Client: What are we working with?

Consultant: The target is a flavodoxin-like domain-containing protein from Clostridium, and the binder is a 92-residue minibinder.

Target sequence: MESASSIIYYYSRTKNTASVAQDLSDLLNCPMEEIIDWKKRKGFFSFLTNGYEAITGKETKIAPILNNPKHFNHIILGFPVWASNIPPAIRTFINKYKEDINSISLFCTQGGNGGEKTFSLIEEILNINPNFKIIINKRDVKALNYMGNLESFLINEKLSLG

Starting binder sequence: ESSIEKLMNAIVEEFDEDEDDEDDEDEEEKMEKGKEKLKKILEKNGENNPNFKENIKELIKIVKIGKESFDDERKEFFEELIEMLKEILKEN

A model of the two together, with the target as the first chain:
Amino acid sequence: MESASSIIYYYSRTKNTASVAQDLSDLLNCPMEEIIDWKKRKGFFSFLTNGYEAITGKETKIAPILNNPKHFNHIILGFPVWASNIPPAIRTFINKYKEDINSISLFCTQGGNGGEKTFSLIEEILNINPNFKIIINKRDVKALNYMGNLESFLINEKLSLG
Amino acid sequence: ESSIEKLMNAIVEEFDEDEDDEDDEDEEEKMEKGKEKLKKILEKNGENNPNFKENIKELIKIVKIGKESFDDERKEFFEELIEMLKEILKEN
């Protein structure tokens, strides 16, 4: 693996974040790995439990990570915003690999707000200034209207499409 | 463990057991059943609880944050839930 290598890690409860991650992986020609929360988190009222756990800083059990972050120069981390806070699976991942992450960029999917606060919380935990941060609204994912945000993200990461 | 954390744990226990029940059933029916379950939990939490009003205020904050974090498609449901919680707050 080249010393300038990147990898995308993402958590997705629905398919919004996964779709953005896939597009970014294709554009950058870099690997990606899903962070899998072993708690199902299904059900219409799951927003109450998901929101509570995010607000109170809960962690969760996640599947073993196959690609160790320490082997990559740059980590791109993607997630949905839950109650203006970090989803438990992401909190577990960053707490576990904090010392192995030297360079990071962030993207999130949100229903309308909360992305900036969530990024700030992650920055506080990692004590790293991300190269770039991008917020994508869920409606723009569904309408396939977010490519301009991704292009800006790619320019700032100095990662060419070619 | 704070009074709001105890309430949220009770909510988590009740709704986590129904987590797998998200099939293609009538979403409006699921919403009404869920509101009824939540109301019963809140009624129990309100018995001899000096923190009940504060718990309801905190729950309203959580629902408002959820409303802002999720799709507009569920906007009416979140507004109905907030109105239900506000009405409970007035009664107590």
């Amino acid at each position: 693996m080249e010393s300038a290598s990147s990898i995308i890690y993402y958590y997705s409860r629905t398919k919004n974040t996964a779709s953005v991650a896939q597009d970014l992986s294709d554009l950058l020609n870099c690997p990606m790995e899903e962070i899998i929360d072993w708690k199902k988190r299904k059900g219409f009222f799951s927003f109450l439990t998901n929101g509570y756990e995010a607000i109170t800083g809960k962690e969760t059990k996640i599947a073993p990570i196959l690609n160790n972050p320490k082997h990559f120069n740059h980590i791109i981390l993607g997630f949905p915003v839950w109650a203006s806070n970090i989803p438990p699976a992401i909190r577990t991942f960053i707490n576990k690999y904090k010392e192995d992450i030297n360079s990071i960029s962030l993207f999130c999917t949100q229903g309308g707000n909360g992305g900036e606060k969530t990024f700030s919380l992650i920055e506080e935990i990692l004590n790293i200034n991300p190269n770039f941060k991008i917020i994508i609204n869920k409606r723009d994912v569904k309408a396939l209207n977010y490519m301009g945000n991704l292009e800006s993200f790619l320019i700032n990461e100095k990662l060419s499409l070619g | 463990e704070s009074s709001i954390e105890k309430l949220m744990n009770a909510i988590v226990e009740e709704f986590d057991e129904d987590e797998d029940d998200e099939d293609d059933e009538d979403e409006e029916e699921k919403m009404e059943k869920g509101k009824e379950k939540l109301k019963k939990i809140l009624e129990k939490n309100g018995e001899n609880n000096p923190n009940f009003k504060e718990n309801i205020k905190e729950l309203i904050k959580i629902v408002k944050i959820g409303k802002e974090s999720f799709d507009d498609e569920r906007k009416e449901f979140f507004e109905e839930l907030i109105e239900m919680l506000k009405e409970i707050l007035k009664e107590n």

Client: Which part of the target matters, and how solid is the evidence?

Consultant: The site centers on a target helix with a greasy, aromatic face: F45, F47, L48 and Y52, with F44 just before it. Beside it lies a basic loop, K39 to K42, and further off are V81 to A83, K138 and K142. Every verdict on binding rests on a computed interface score, and the structures are modelled too; nothing here is measured. For the starting binder, the model doesn't settle on a trustworthy arrangement against the target.

Client: Start with D16N, in a binder loop. True or false: the variant no longer binds the target as well as the parent sequence.

Consultant: False; it is predicted to bind about equally well. The substitution removes a negative charge, but N16 makes no lasting contact with the target, and the parent offers no reliable contacts to compare. The parent sequence stays as it is.

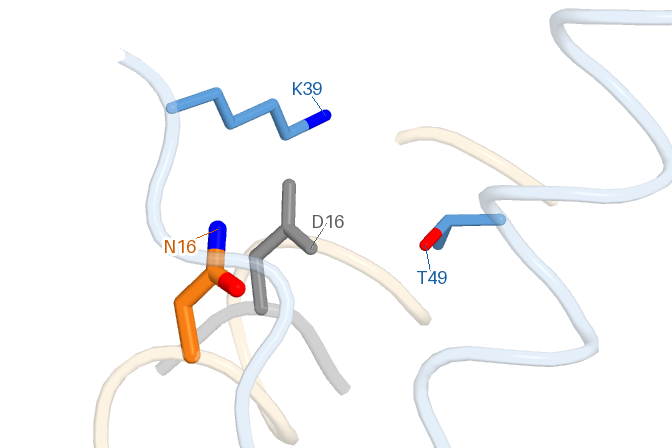
D16N, with the old side chain in gray, the new one in orange and the target's K39 and T49 in blue. These views use one predicted model apiece and draw its polar contacts as dashes; the text counts only contacts that most of the models share.

Client: D71E, in another binder loop, keeps the charge and lengthens the side chain. Any binding penalty?

Consultant: None predicted, and no bonus either. Neither D71 nor E71 has a dependable modelled position, so the contacts can't say why. D71 stays.

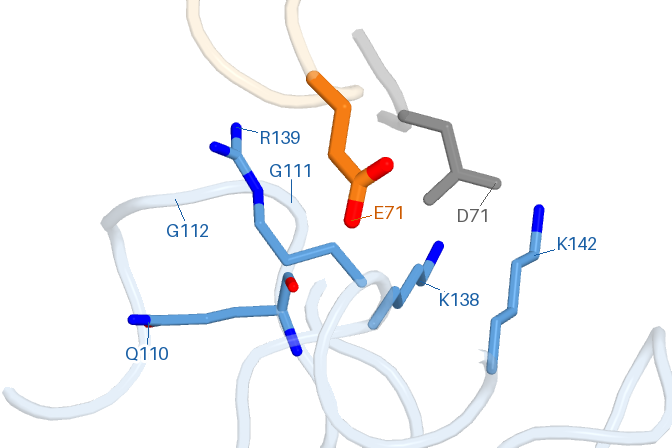
D71E, near the target's Q110, G111, G112, K138, R139 and K142.

Client: Next is F77W, on the binder's fourth helix. Does it leave the binding affinity intact?

Consultant: Yes, the predicted affinity is about the same. W77 rests against the target's F44 and F47, a natural aromatic match. F77 is aromatic too, which may be why the swap changes little. It isn't carried forward.

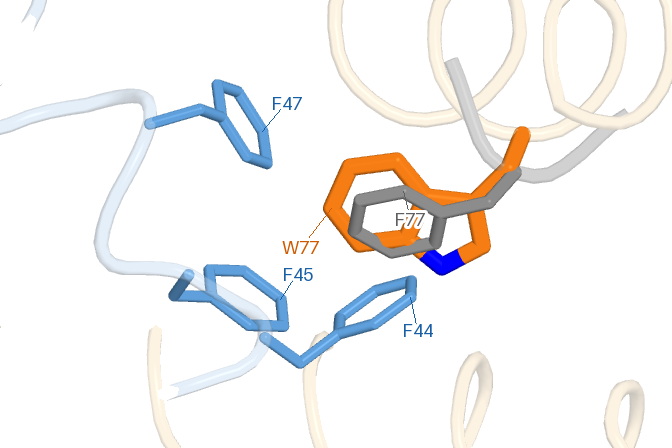
F77W, beside the target's F44, F45 and F47.

Client: I62L, on the third helix, swaps one greasy residue for another of the same size. True or false: the binder no longer binds as well as the parent sequence.

Consultant: False; it is predicted to bind better. L62 packs against the target's Y52, a sensible nonpolar partner. I62 had no reliable placement, so what leucine does differently remains unclear. I62L joins the parent sequence.

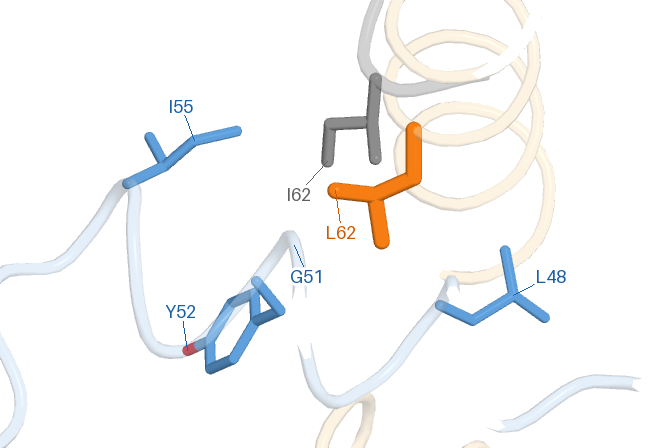
I62L, with the target's L48, G51, Y52 and I55.

Client: K30W puts a large aromatic on the second helix. Any binding penalty?

Consultant: Yes, a predicted penalty. K30 only grazes the target's F44, while W30 packs firmly on it. Elsewhere, binder V63 gains F47, F70 gains W82, and the backbone of S69 gains a hydrogen bond to K138. These contacts all look favorable, so they don't explain the drop. K30 stays.

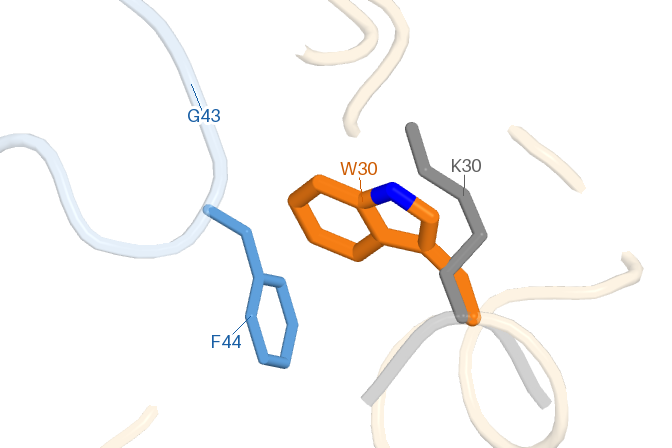
K30W, with the old binder laid onto the new pose, near the target's G43 and F44.

Client: F78P, on the fourth helix, trades an aromatic for a proline. Does it leave the binding affinity intact?

Consultant: No, the predicted affinity increases by a large margin. Both F78 and P78 pack on the target's F47, so that contact isn't the difference. The whole pose shifts: I4 and E5 leave Y52, and E5 loses a salt bridge with K58. In return, V63 packs on F47 and L48, and the S69 side chain hydrogen-bonds to the backbone of A83. The new arrangement is the likelier source of the gain. F78P joins the parent sequence.

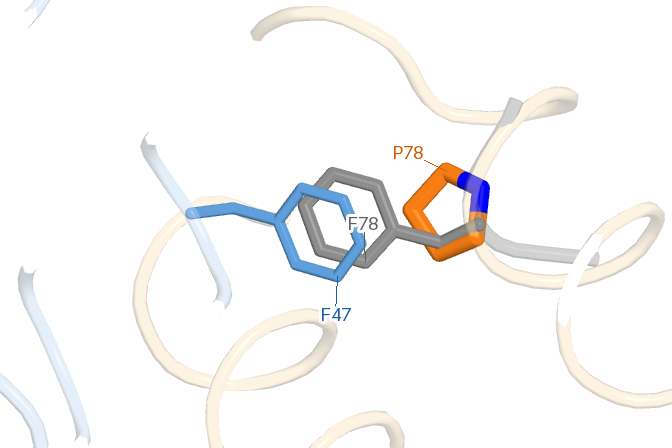
F78P, with the old binder laid onto the new pose, at the target's F47.

Client: Back to position 62 with L62V. True or false: the variant no longer binds as well as the parent sequence.

Consultant: True; it is predicted to bind far less well. V62 still touches the target's Y52 and adds L48, and D71 gains a salt bridge with R13. But M8 loses L48, L38 loses F45 and F70 loses N50. Valine is smaller than leucine, so it probably supports the surrounding packing less well. Size can't account for the earlier isoleucine result, though. L62 stays.

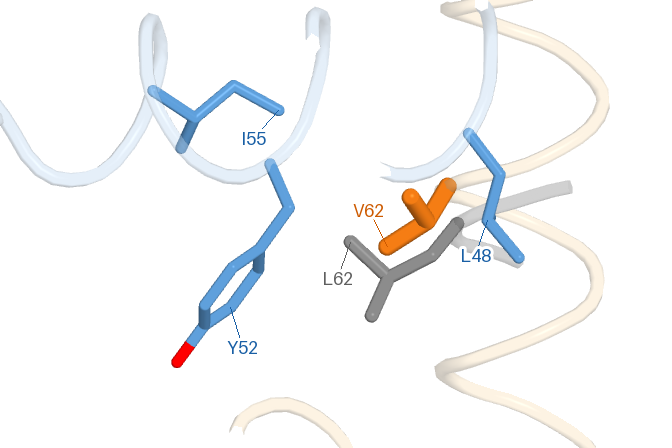
L62V, with the target's L48, Y52 and I55.

Client: Now three substitutions together: I4F and F15L on the first helix, and V63S on the third. Any binding penalty?

Consultant: None; a bonus is predicted. I4 has no lasting contact, and F4 only brushes the target's Y52. F15 and L15 both pack on F45. V63 packs on F47 and L48, whereas S63 merely grazes them. Meanwhile L62 gains L48, L81 gains F47, and D71 forms a salt bridge with K142. Those gains may outweigh the weaker contact at 63, but nothing separates the three substitutions. All three join the parent sequence.

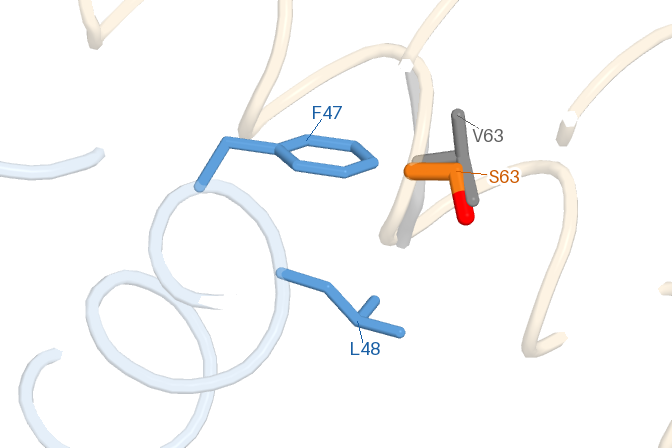
V63S, beside the target's F47 and L48.

Client: M8L, on the first helix, is a modest change between nonpolar residues. Does it leave the binding affinity intact?

Consultant: No, the predicted affinity drops sharply. M8 packs on the target's L48 and Y52; L8 keeps Y52 but exchanges L48 for T49. E5 gains packing and a hydrogen bond at Y52, and D71 a salt bridge with R13. Against that, S69 loses all its hydrogen bonds, to the backbones of V81 and A83 and to K138. Losing those polar anchors probably costs more than the gains return. M8 stays.

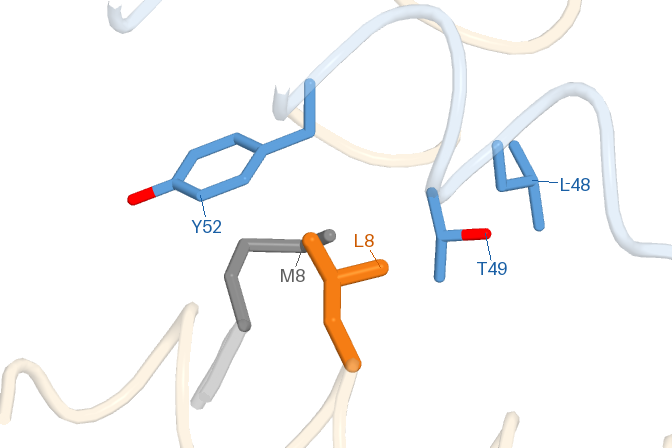
M8L, with the target's L48, T49 and Y52.

Client: D16N again, now that the parent sequence has changed. True or false: the binder no longer binds as well.

Consultant: True; it is predicted to bind less well. D16 now has a salt bridge with the target's K39 and a hydrogen bond to T49, despite sitting near the like-charged E53. N16 only brushes T49. D20 picks up a salt bridge with K40, but F70 loses N50, G51 and W82. Asparagine has no charge to offer K39, a likely reason for the drop. On the starting binder there was no reliable salt bridge to lose. D16 stays.

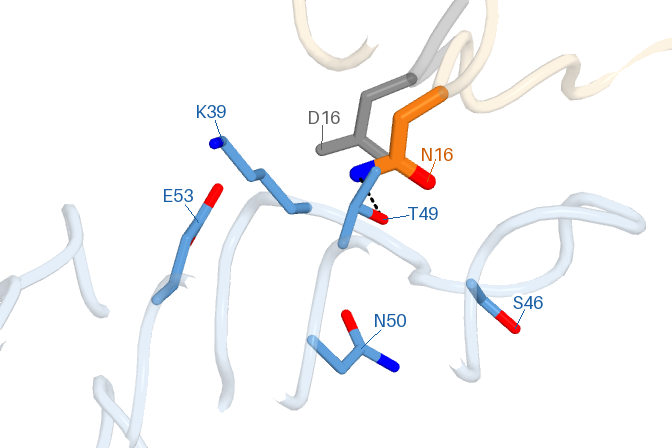
D16N in the later parent sequence, with the target's K39, S46, T49, N50 and E53.

Client: What about D16N combined with S3D on the first helix and G66I on the third? Any binding penalty?

Consultant: Yes, a large predicted one. Neither S3 nor D3 holds a contact. N16 again gives up the salt bridge and hydrogen bond. I66 packs on the target's F47, L48 and G51, where G66 barely reached F47. Yet E27 loses F44, I65 loses A83, and S69 loses its bond to the V81 backbone. D16N alone is already predicted to hurt; how the rest divides between S3D and G66I is unknown. None is kept.

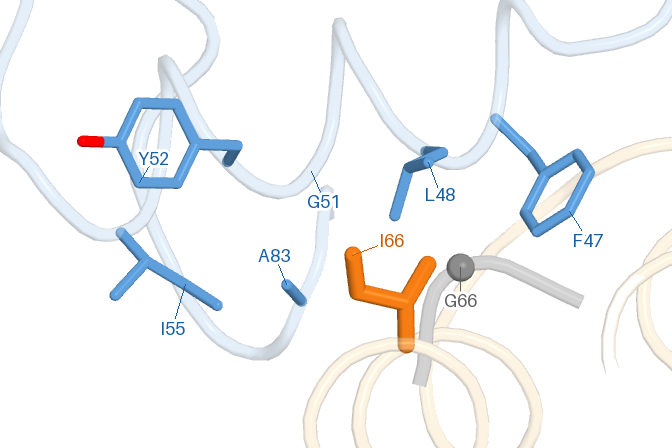
G66I, with the target's F47, L48, G51, Y52, I55 and A83.

Client: M31K puts a charge on the second helix, facing F44. Does it leave the binding affinity intact?

Consultant: Yes, the predicted affinity is about the same. M31 and K31 both pack on the target's F44. Lysine's long side chain is largely nonpolar along its length, which may let it stand in for methionine. The parent sequence keeps M31.

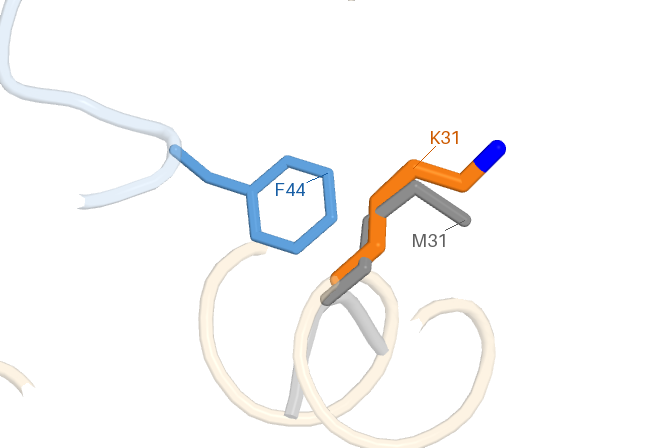
M31K, against the target's F44.

Client: Another trio: L15I on the first helix, F70E in a loop and P78L on the fourth helix. True or false: the variant no longer binds as well as the parent sequence.

Consultant: True; it is predicted to bind far less well. I15 still packs on the target's F45, and L78 on F47. F70 packs on F47, N50, G51 and W82, but E70 only grazes F47, G111 and K138. The pose shifts, and S69 loses its hydrogen bonds to V81, A83 and K138. Swapping a greasy ring for a charge is a plausible cause, though the three aren't separated. None is kept.

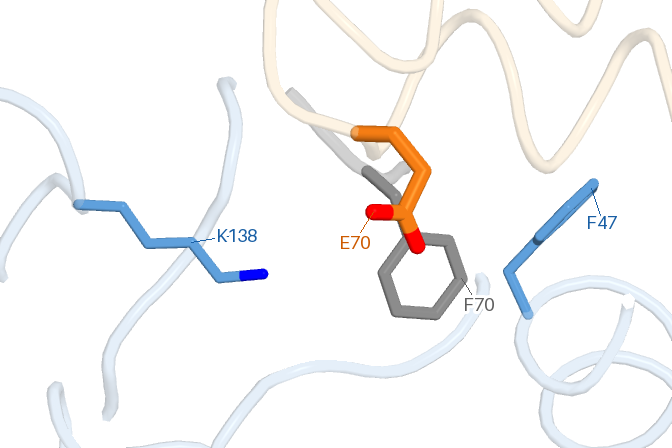
F70E, with the old binder laid onto the new pose, near the target's F47 and K138.

Client: Next, E5L on the first helix, with D18N and R74M in loops. Any binding penalty?

Consultant: Yes, a large predicted one. L5 packs on the target's Y52, which E5 barely met. D18 packs on K39 and K40 and hydrogen-bonds to the backbones of K40 and R41; N18 keeps only the packing on K39. R74 hydrogen-bonds to the K42 backbone and packs on F44; M74 keeps only F44. D71 also loses K142. The lost polar contacts probably matter, but the blame can't be divided. All three are dropped.

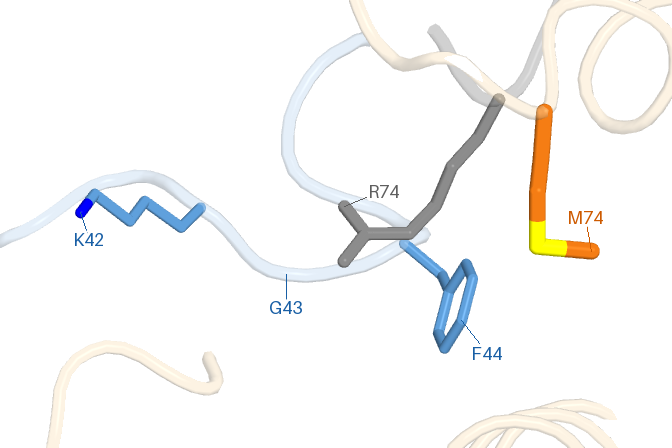
R74M, with the target's K42, G43 and F44.

Client: E19M, in a loop, replaces a charge with a greasy side chain. Does it leave the binding affinity intact?

Consultant: Yes, the predicted affinity is about the same. E19 has no lasting contact, while M19 packs on the target's G43 and F44. However, F70 loses G51, and D71 trades its salt bridge with K142 for one with K138. The gain may simply be offset. E19 stays.

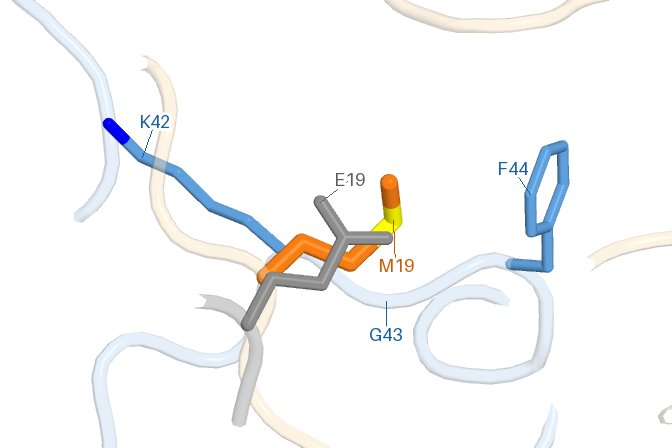
E19M, beside the target's K42, G43 and F44.

Client: And V12F, a bigger residue on the first helix? True or false: the binder no longer binds as well.

Consultant: True; it is predicted to bind far less well. V12 packs on the target's T49, and F12 adds Y52 and E53. But M8 loses L48, F70 loses G51, and S69 loses its bond to the V81 backbone. The larger ring probably disturbs its neighbors. V12 stays.

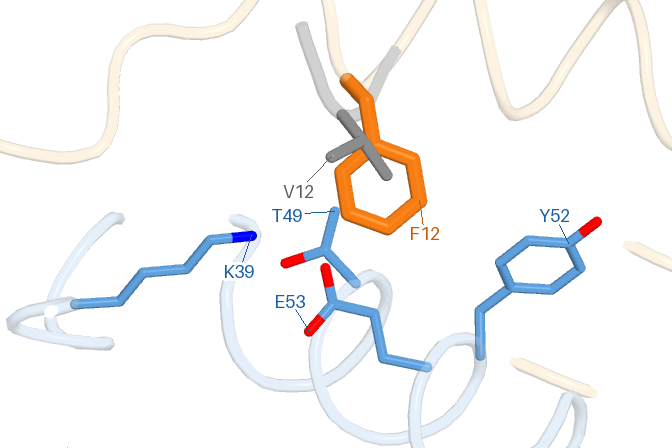
V12F, with the target's K39, T49, Y52 and E53.

Client: So which design ends up best?

Consultant: The parent sequence carrying I4F, F15L, I62L, V63S and F78P. It is predicted to bind far better than the starting binder, with a confidently modelled interface.

Final binder sequence: ESSFEKLMNAIVEELDEDEDDEDDEDEEEKMEKGKEKLKKILEKNGENNPNFKENIKELIKLSKIGKESFDDERKEFPEELIEMLKEILKEN

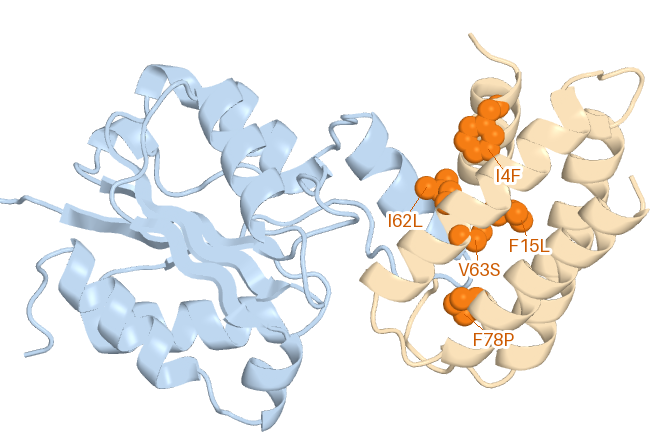
The whole final complex, target in pale blue and binder in pale orange, with the side chains changed from the start as orange spheres.

Client: What does this target want from a binder?

Consultant: The predictions favor a snug nonpolar core against F44, F45, F47, L48 and Y52. Leucine suits position 62 better than isoleucine or valine, methionine suits 8 better than leucine, and compact valine suits 12 better than phenylalanine. Proline at 78 beats phenylalanine; leucine there was tried only in company. F70, F77 and L81 complete the packing.

Around that core, the basic target residues call for acidic partners. D16 is the best supported, pairing with K39; D18, D71 and D72 also make polar contacts, and S69 and R74 hydrogen-bond to target backbone.

Client: And what should be avoided?

Consultant: Neutralizing D16, or enlarging position 12. Tryptophan at 30 is also disfavored, despite its good-looking contact. Be wary of a charge at 70 or of losing D18 and R74, although those changes were only tested in groups. Positions 19 and 31 look tolerant. Above all, an added contact isn't automatically a gain: several variants touch more of the target at the changed position, yet are predicted to bind worse as contacts elsewhere fall away.